# Minibinder replacements against a bacterial anti-sigma factor antagonist

The target was an anti-sigma factor antagonist from the Terrabacteria group, possibly a single domain of the protein.

Target sequence: MELDVRATRENGVCVLELHGEVDVYTSPALKERLVAAIEDGCNDIVVALDGVGFIDSSGLGVLVGGLRRAKERGGAIRLVCTRDNILKIFRITGLDKVFPTFATLEEAKEF

Starting binder sequence: SSEEEEERIKRRLEEAFEKLFDILERDLGPGVAERLRRRLERLRREFGGSLERVLRILRLIEEFLEALEREEEEEEEEEEE

The two are predicted to dock like this:
Amino acid sequence: MELDVRATRENGVCVLELHGEVDVYTSPALKERLVAAIEDGCNDIVVALDGVGFIDSSGLGVLVGGLRRAKERGGAIRLVCTRDNILKIFRITGLDKVFPTFATLEEAKEF
Amino acid sequence: SSEEEEERIKRRLEEAFEKLFDILERDLGPGVAERLRRRLERLRREFGGSLERVLRILRLIEEFLEALEREEEEEEEEEEE
Repeated sequence: MELDVRATRENGVCVLELHGEVDVYTSPALKERLVAAIEDGCNDIVVALDGVGFIDSSGLGVLVGGLRRAKERGGAIRLVCTRDNILKIFRITGLDKVFPTFATLEEAKEF
Repeated sequence: SSEEEEERIKRRLEEAFEKLFDILERDLGPGVAERLRRRLERLRREFGGSLERVLRILRLIEEFLEALEREEEEEEEEEEE
């Protein structure tokens, strides 16, 4: 039920590193950080999920909503994830075809 | 019968996927729904007669649809400000 979000900005790319769980109780905090990054002019965002043990439909909805906002400004959201339980959720929902997903932060930043 | 109930559940799951794919294509661009429908064809083989797995997937997709609607409603309220 806790989520920590660390944000950094490098070369026009904002990185949101997540630790904990994303659910109905924590997804509003994730949304606030995504919206804040976009409003601060960072339209290319990397969301790092390797610290996330669980994500539910609320978290998925926030990610899609964030992508919609970023695309309105010509930007994108990319993911870093190597956790099989999370990757299965993206595969089942089709989000693996929607979000470019990488095994490392360096790959996601260079995309 | 239980066979009829299973078929209703599978039909509901396919309907939920179609709604999801339509929303994602509307929001993210042309061609998205077609790619995802091809993925669904492959996923049917993975459903393998396990009603329990089908039900878990149905719950996930329906909850995701609700979450997408909620996010859209919140964005509309923000734009009205």

The site was mostly helical, with the target's L60, V64, L67, I92, T93, L95 and V98 bordered by its charged K31, R68, R69, R91, D96 and K97. The starting binder, an 81-residue minibinder, met this surface with all three of its helices. All structures and binding effects here are model predictions, and experiments might show otherwise.

## 1. E63D

Predicted affinity after E63D stood level with that of the starting design. The binder's E63, in helix 3, only grazed the target's S57, and the shorter aspartate did the same. The replacement kept the negative charge at a peripheral position, which probably explains the lack of effect. It was not carried forward.

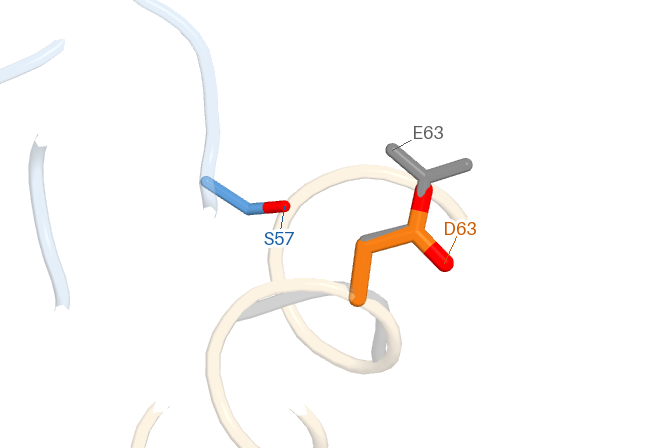
E63D beside the target's S57, with the old side chain in gray, the new one in orange and target residues in blue. In every panel, a dashed line is a polar contact in that particular model; only those that persist from model to model count as bonds in the text.

## 2. F64M

The binder bearing F64M fell far short of the starting design in predicted binding. Its F64, in helix 3, had rested against the target's L60, V64, T93 and L95. Methionine kept the rest of these contacts but no longer reached the target's V64. A slim, flexible chain probably filled this largely nonpolar patch less well than a broad, rigid ring. Phenylalanine stayed.

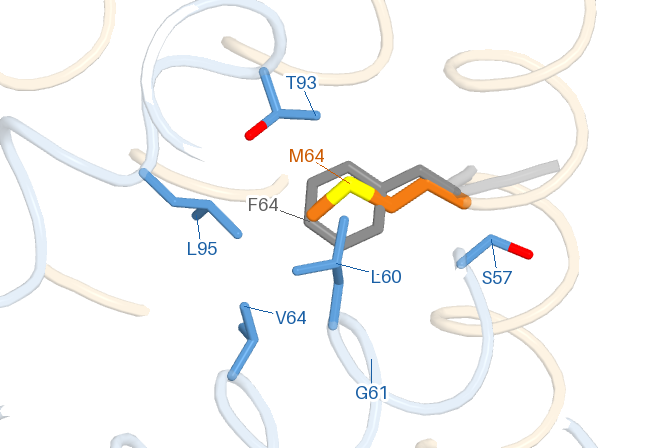
F64M among the target's S57, L60, G61, V64, T93 and L95.

## 3. R42E

R42E appeared beneficial to predicted binding. The binder's R42, in helix 2, had made no lasting contact with the target, while glutamate brushed the target's R91. Elsewhere, the binder's R39 came close to that same arginine, and its L28 lost a backbone hydrogen bond to the target's K71. With no salt bridge from E42, the gain may reflect a better general charge match near the target's R91. This mutant became the best design so far.

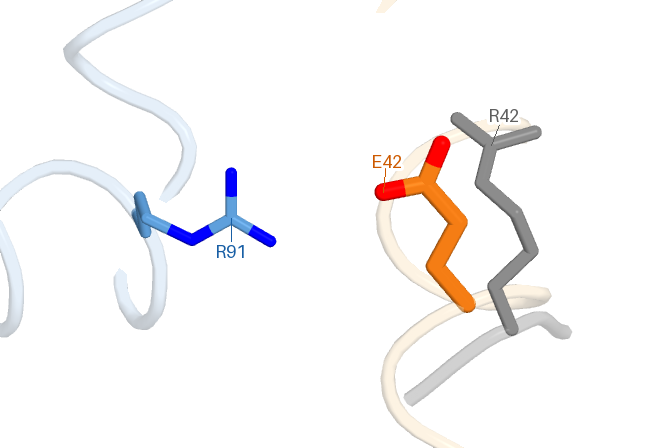
R42E beside the target's R91.

## 4. L40F

With L40F added, the complex was predicted to be more stable than that of the best design so far. Neither leucine nor phenylalanine at this helix 2 position stayed in touch with the target, so the contacts did not explain the gain. The larger ring may have improved packing within the binder. L40F was carried forward alongside R42E.

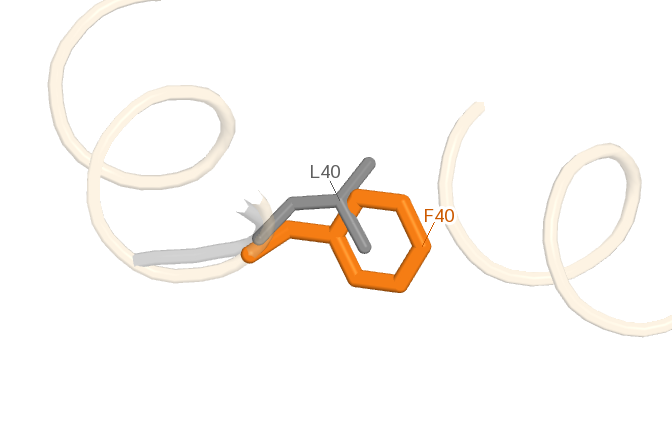
L40F, with no target residue near enough to be drawn.

## 5. L28F+L43M+L68H+E75Q

For the binder carrying L28F+L43M+L68H+E75Q, predicted association was strongly disfavored relative to the best design so far. The mutant could not be placed reliably on the target, leaving its new contacts unknown.

Beforehand, the binder's L28 in helix 1 had lain against the target's L67, R68 and V98, and its L43 in helix 2 against the target's R91 and I92. In helix 3, its L68 had touched the target's V64, and its E75 had formed a salt bridge with the target's R68. Reshaping several leucine contacts at once may have spoiled the fit, but no single replacement could be blamed. None was kept.

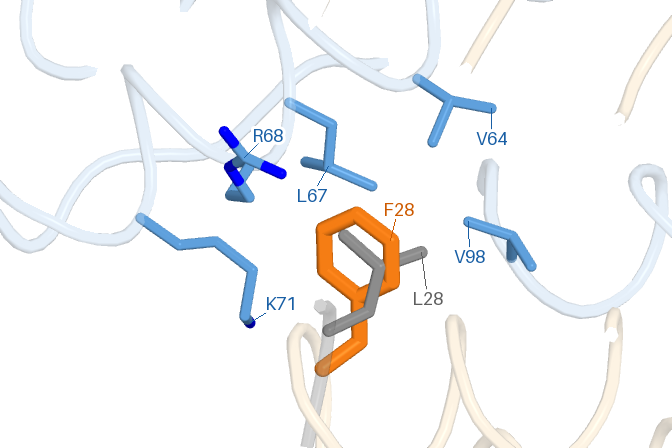
L28F with the target's V64, L67, R68, K71 and V98.

## 6. E75Q

Computed affinity after E75Q alone matched that of the best design so far. The binder's E75 had paired with the target's R68 and leaned on its R69, but also sat near its like-charged E72. Glutamine hydrogen-bonded to the target's R68 and E72 and still leaned on R69. Losing an attraction and a repulsion together may have been an even trade. E75Q was not kept, and its neutrality suggested that the previous mutant's loss involved the leucine replacements.

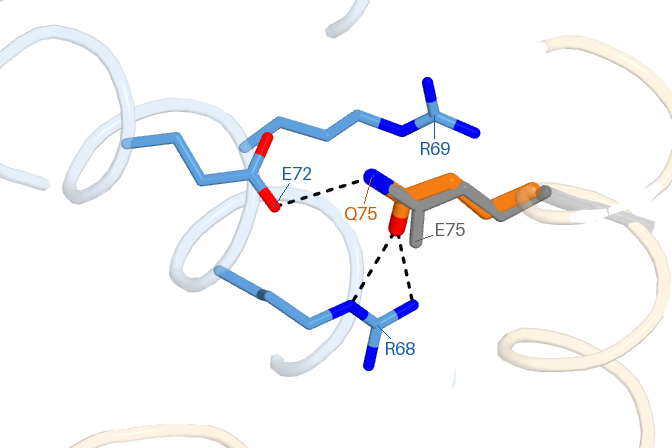
E75Q facing the target's R68, R69 and E72.

## 7. L68P

The binder bearing L68P was predicted to underperform the best design so far by a wide margin, and no dependable binding pose emerged. Its L68 had packed against the target's V64. Proline is shorter and lacks the backbone NH needed for helical hydrogen bonding, so it may have both removed that contact and distorted helix 3. Leucine stayed.

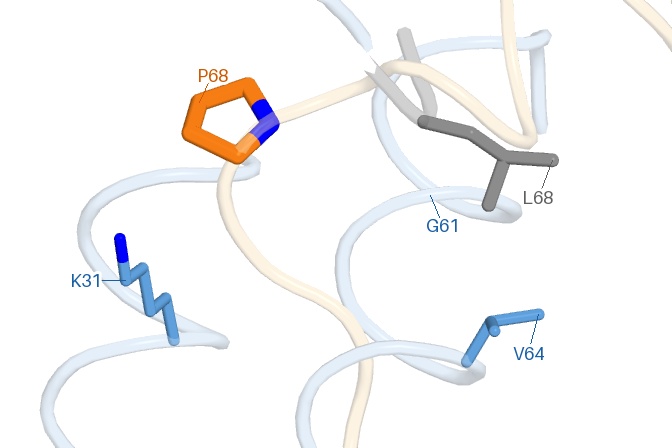
L68P, laid onto the earlier design's pose, near the target's K31, G61 and V64.

## 8. L43Q+E46K+L68Y+E75F

L43Q+E46K+L68Y+E75F appeared highly detrimental to predicted binding. In the binder's helix 2, Q43 gave up leucine's packing against the target's R91 and I92, and K46 gave up glutamate's salt bridge with R91. In helix 3, Y68 still touched the target's V64, while F75 kept contact with the target's R69 but could not form the salt bridge to its R68.

The binder's L24 and L28 also slipped off the target's V64 and V98, respectively. Weakening the hold around the target's R91 was a plausible cause, although the replacements could not be separated. All were dropped.

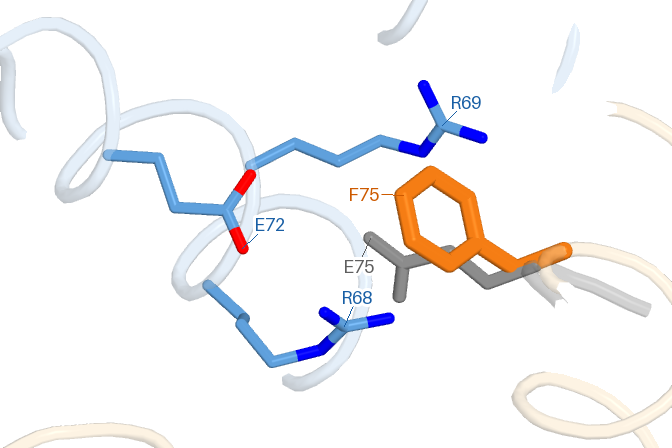
E75F facing the target's R68, R69 and E72.

## 9. A67T

With A67T, the modelled complex was much less stable than that of the best design so far. The binder's A67, in helix 3, had sat against the target's S57, and threonine reached S58 as well. However, the binder's L60 lost the target's I92, and its E71 lost the target's G61. A side chain that branches next to the backbone may have wedged the helix away from this close approach. The replacement was discarded.

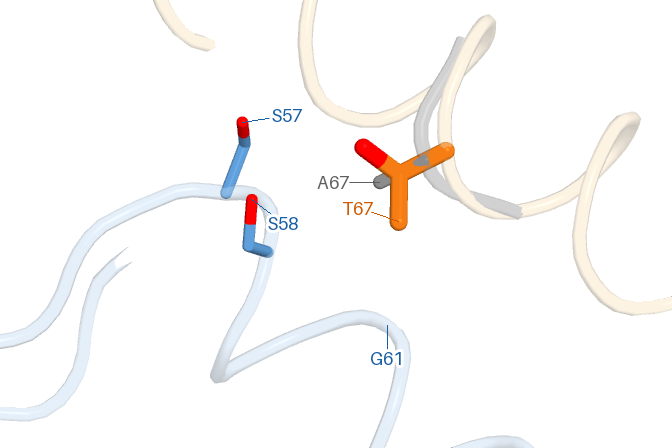
A67T beside the target's S57, S58 and G61.

## 10. A67V

For the binder carrying A67V, predicted association was disfavored relative to the best design so far, though less severely than with threonine. Valine likewise extended alanine's contact with the target's S57 to S58. The binder's F64 gained a backbone hydrogen bond to the target's S57, but its E71 left the target's G61 and V62, and its R39 lost a hydrogen bond to the backbone of the target's R91. Valine and threonine differ in polarity but share a branched shape, which pointed to crowding as the common problem. Alanine stayed.

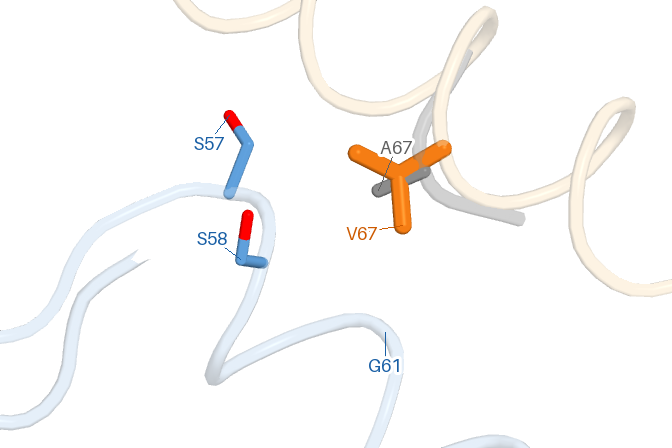
A67V beside the target's S57, S58 and G61.

## 11. F17Y

Predicted affinity after F17Y was about equal to that of the best design so far. The binder's F17, in helix 1, only skimmed the target's I92, whereas tyrosine hydrogen-bonded to that residue's backbone. The binder's R35 also gained a hydrogen bond to the backbone of the target's K97. Such bonds may do little more than replace bonds to water. F17Y was not kept.

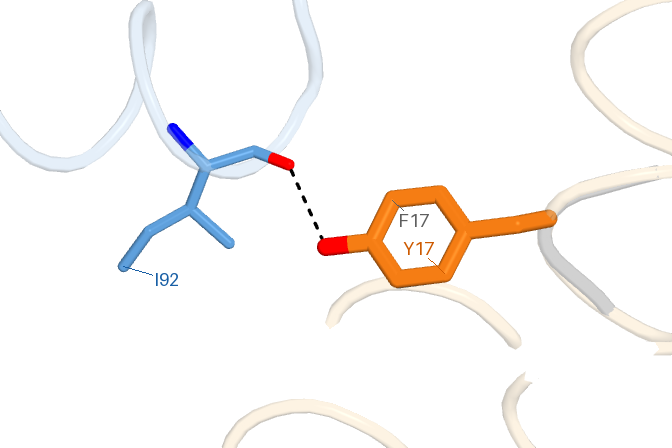
F17Y beside the target's I92.

## 12. E71Y

The binder bearing E71Y underperformed the best design so far in predicted binding. Its E71, in helix 3, had formed a salt bridge with the target's K31 and lain against G61 and V62. Tyrosine packed against the target's K31, V62 and G65 but offered no charge. The binder's E75 switched partners from the target's R68 to K31 and R69. Ring packing apparently did not make up for an acid beside this lysine, and glutamate stayed.

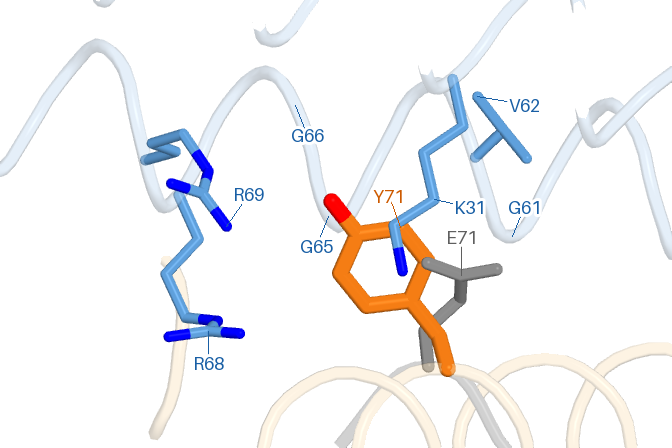
E71Y among the target's K31, G61, V62, G65, R68 and R69.

## 13. D27I+A67S+E73R+E75L

D27I+A67S+E73R+E75L appeared to improve predicted binding over the best design so far. In helix 1, the binder's D27 had formed a salt bridge with the target's R68. Isoleucine instead packed against the target's V64 and R68, with a backbone hydrogen bond to R68. In helix 3, L75 also gave up a salt bridge to that arginine, resting on the target's R68 and R69 and removing the like-charge pairing with its E72. The long carbon stems of arginines can serve as surfaces for such nonpolar side chains.

The binder's S67, small and unbranched, exchanged alanine's packing for a hydrogen bond to the backbone of the target's S57. Binder position 73 had no lasting target contact as either glutamate or arginine.

Elsewhere, the binder's E71 and E79 gained salt bridges to the target's R69 and R68, respectively, and its L28 reached the target's V64. A few contacts were lost, including that between the binder's L60 and the target's I92. Adding nonpolar packing while other acids paired with the arginines may explain the gain, but no replacement could be credited alone. All four were carried forward.

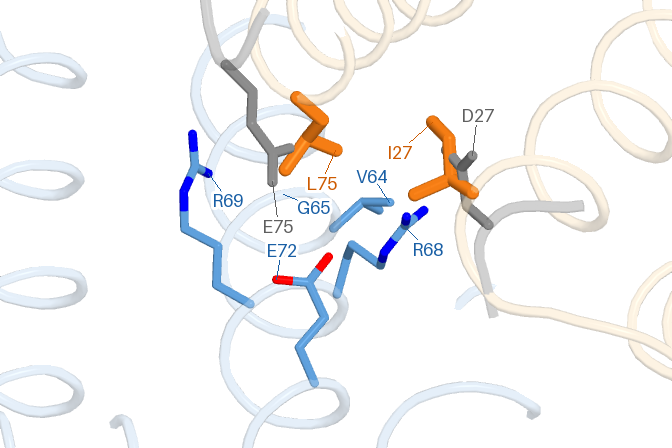
E75L and D27I with the target's V64, G65, R68, R69 and E72.

## 14. L65I

With L65I, the complex was predicted to be about as stable as that of the best design so far. Neither side chain at this helix 3 position made sustained contact with the target, although the binder's L24 newly touched the target's L95. Exchanging similar nonpolar residues away from the interface seemed to matter little, and leucine stayed.

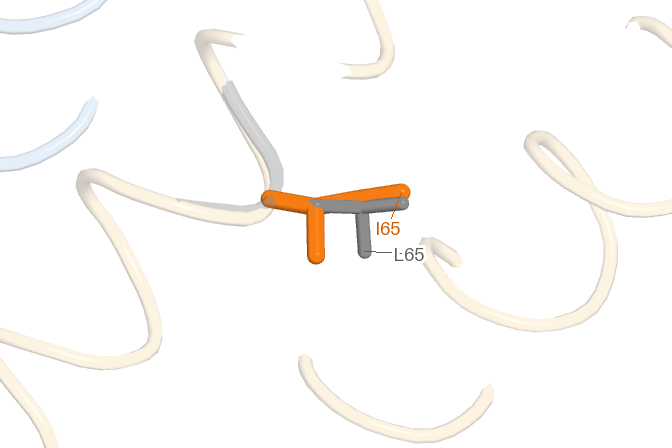
L65I, with no target residue within drawing range.

## 15. F17Y

For the binder carrying F17Y, now on the updated sequence, predicted association was on par with the best design so far. Tyrosine again turned a glancing contact with the target's I92 into a hydrogen bond to its backbone. The repeat supported the view that this bond added little, and phenylalanine stayed.

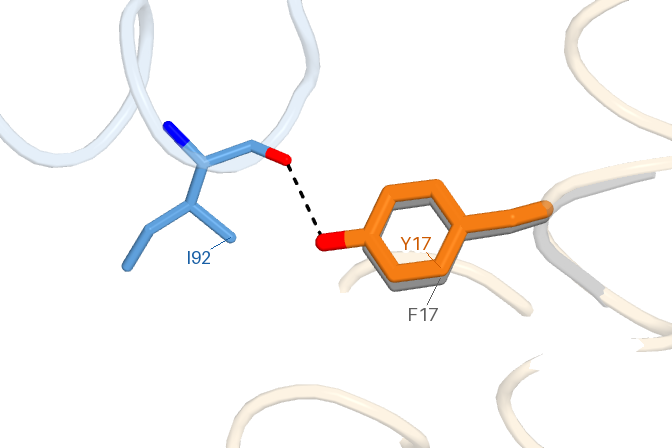
F17Y next to the target's I92.

## 16. L28Y+L43A+F64Y+E71D

Expected affinity after L28Y+L43A+F64Y+E71D stood far below that of the best design so far, and the mutant's placement was too uncertain to show new contacts.

The binder's L28 had covered the target's V64, L67, R68 and V98, and its F64 the target's L60, V64, T93 and L95. Tyrosines would bring hydroxyl groups into these largely nonpolar patches. Alanine would shorten the reach of binder position 43 toward the target's R91 and I92, and aspartate that of position 71 toward the target's K31 and R69. Any of these could have contributed, and none was kept.

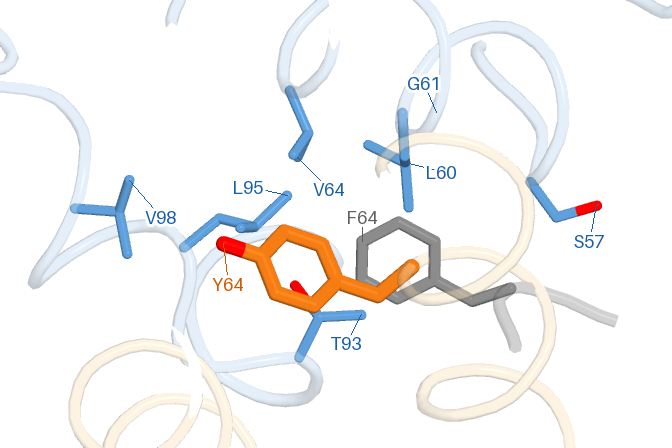
F64Y, laid onto the earlier design's pose, among the target's L60, V64, T93, L95 and V98.

## 17. E63S

The binder bearing E63S performed like the best design so far in predicted binding. Serine, like glutamate, made only slight contact with the target's S57. Together with E63D, this suggested that neither length nor charge mattered much at this binder position. The replacement was not kept.

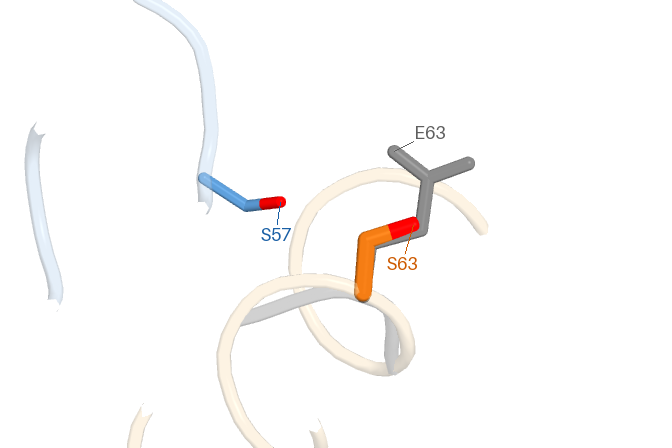
E63S beside the target's S57.

## The resulting design

The best design overall was mutant 13, which carried D27I+L40F+R42E+A67S+E73R+E75L relative to the start. It was predicted to bind far better than the starting design, with a confidently modelled interface.

Final binder sequence: SSEEEEERIKRRLEEAFEKLFDILERILGPGVAERLRRRFEELRREFGGSLERVLRILRLIEEFLESLEREERELEEEEEE

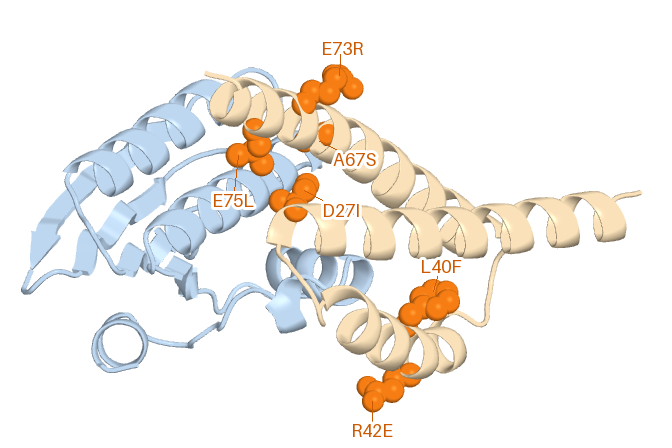
The whole final complex, with the target in pale blue, the binder in pale orange and side chains that differ from the start as orange spheres.

## What the target wants from a binder

The predictions favored a nonpolar center built on the binder's F64, whose ring covered the target's L60, V64, T93 and L95. Around it, the binder's L24, I27, L28 and L68 met the target's V64, while its L43, I57, L60 and I61 lined the target's stretch from R91 to T93. Binder position 67 suited a small, unbranched residue, alanine or serine, against the target's S57.

At the basic rim, the predictions favored glutamate at binder position 71, facing the target's K31, and at position 42, near the target's R91. The binder's E46, E74, E78 and E79 supplied further salt bridges. Not every acid was needed: position 75 tolerated glutamine, and nonpolar residues at 27 and 75 belonged to a favorable combination. Phenylalanine at binder position 40 helped without touching the target, while the replacements tried at 17, 63 and 65 made little difference.

The binder changes to avoid, by these predictions, were methionine at 64, threonine or valine at 67, proline at 68 and tyrosine at 71. Every combination that altered the binder's L43 along with other interface residues also fared very poorly, though the individual causes remained unresolved.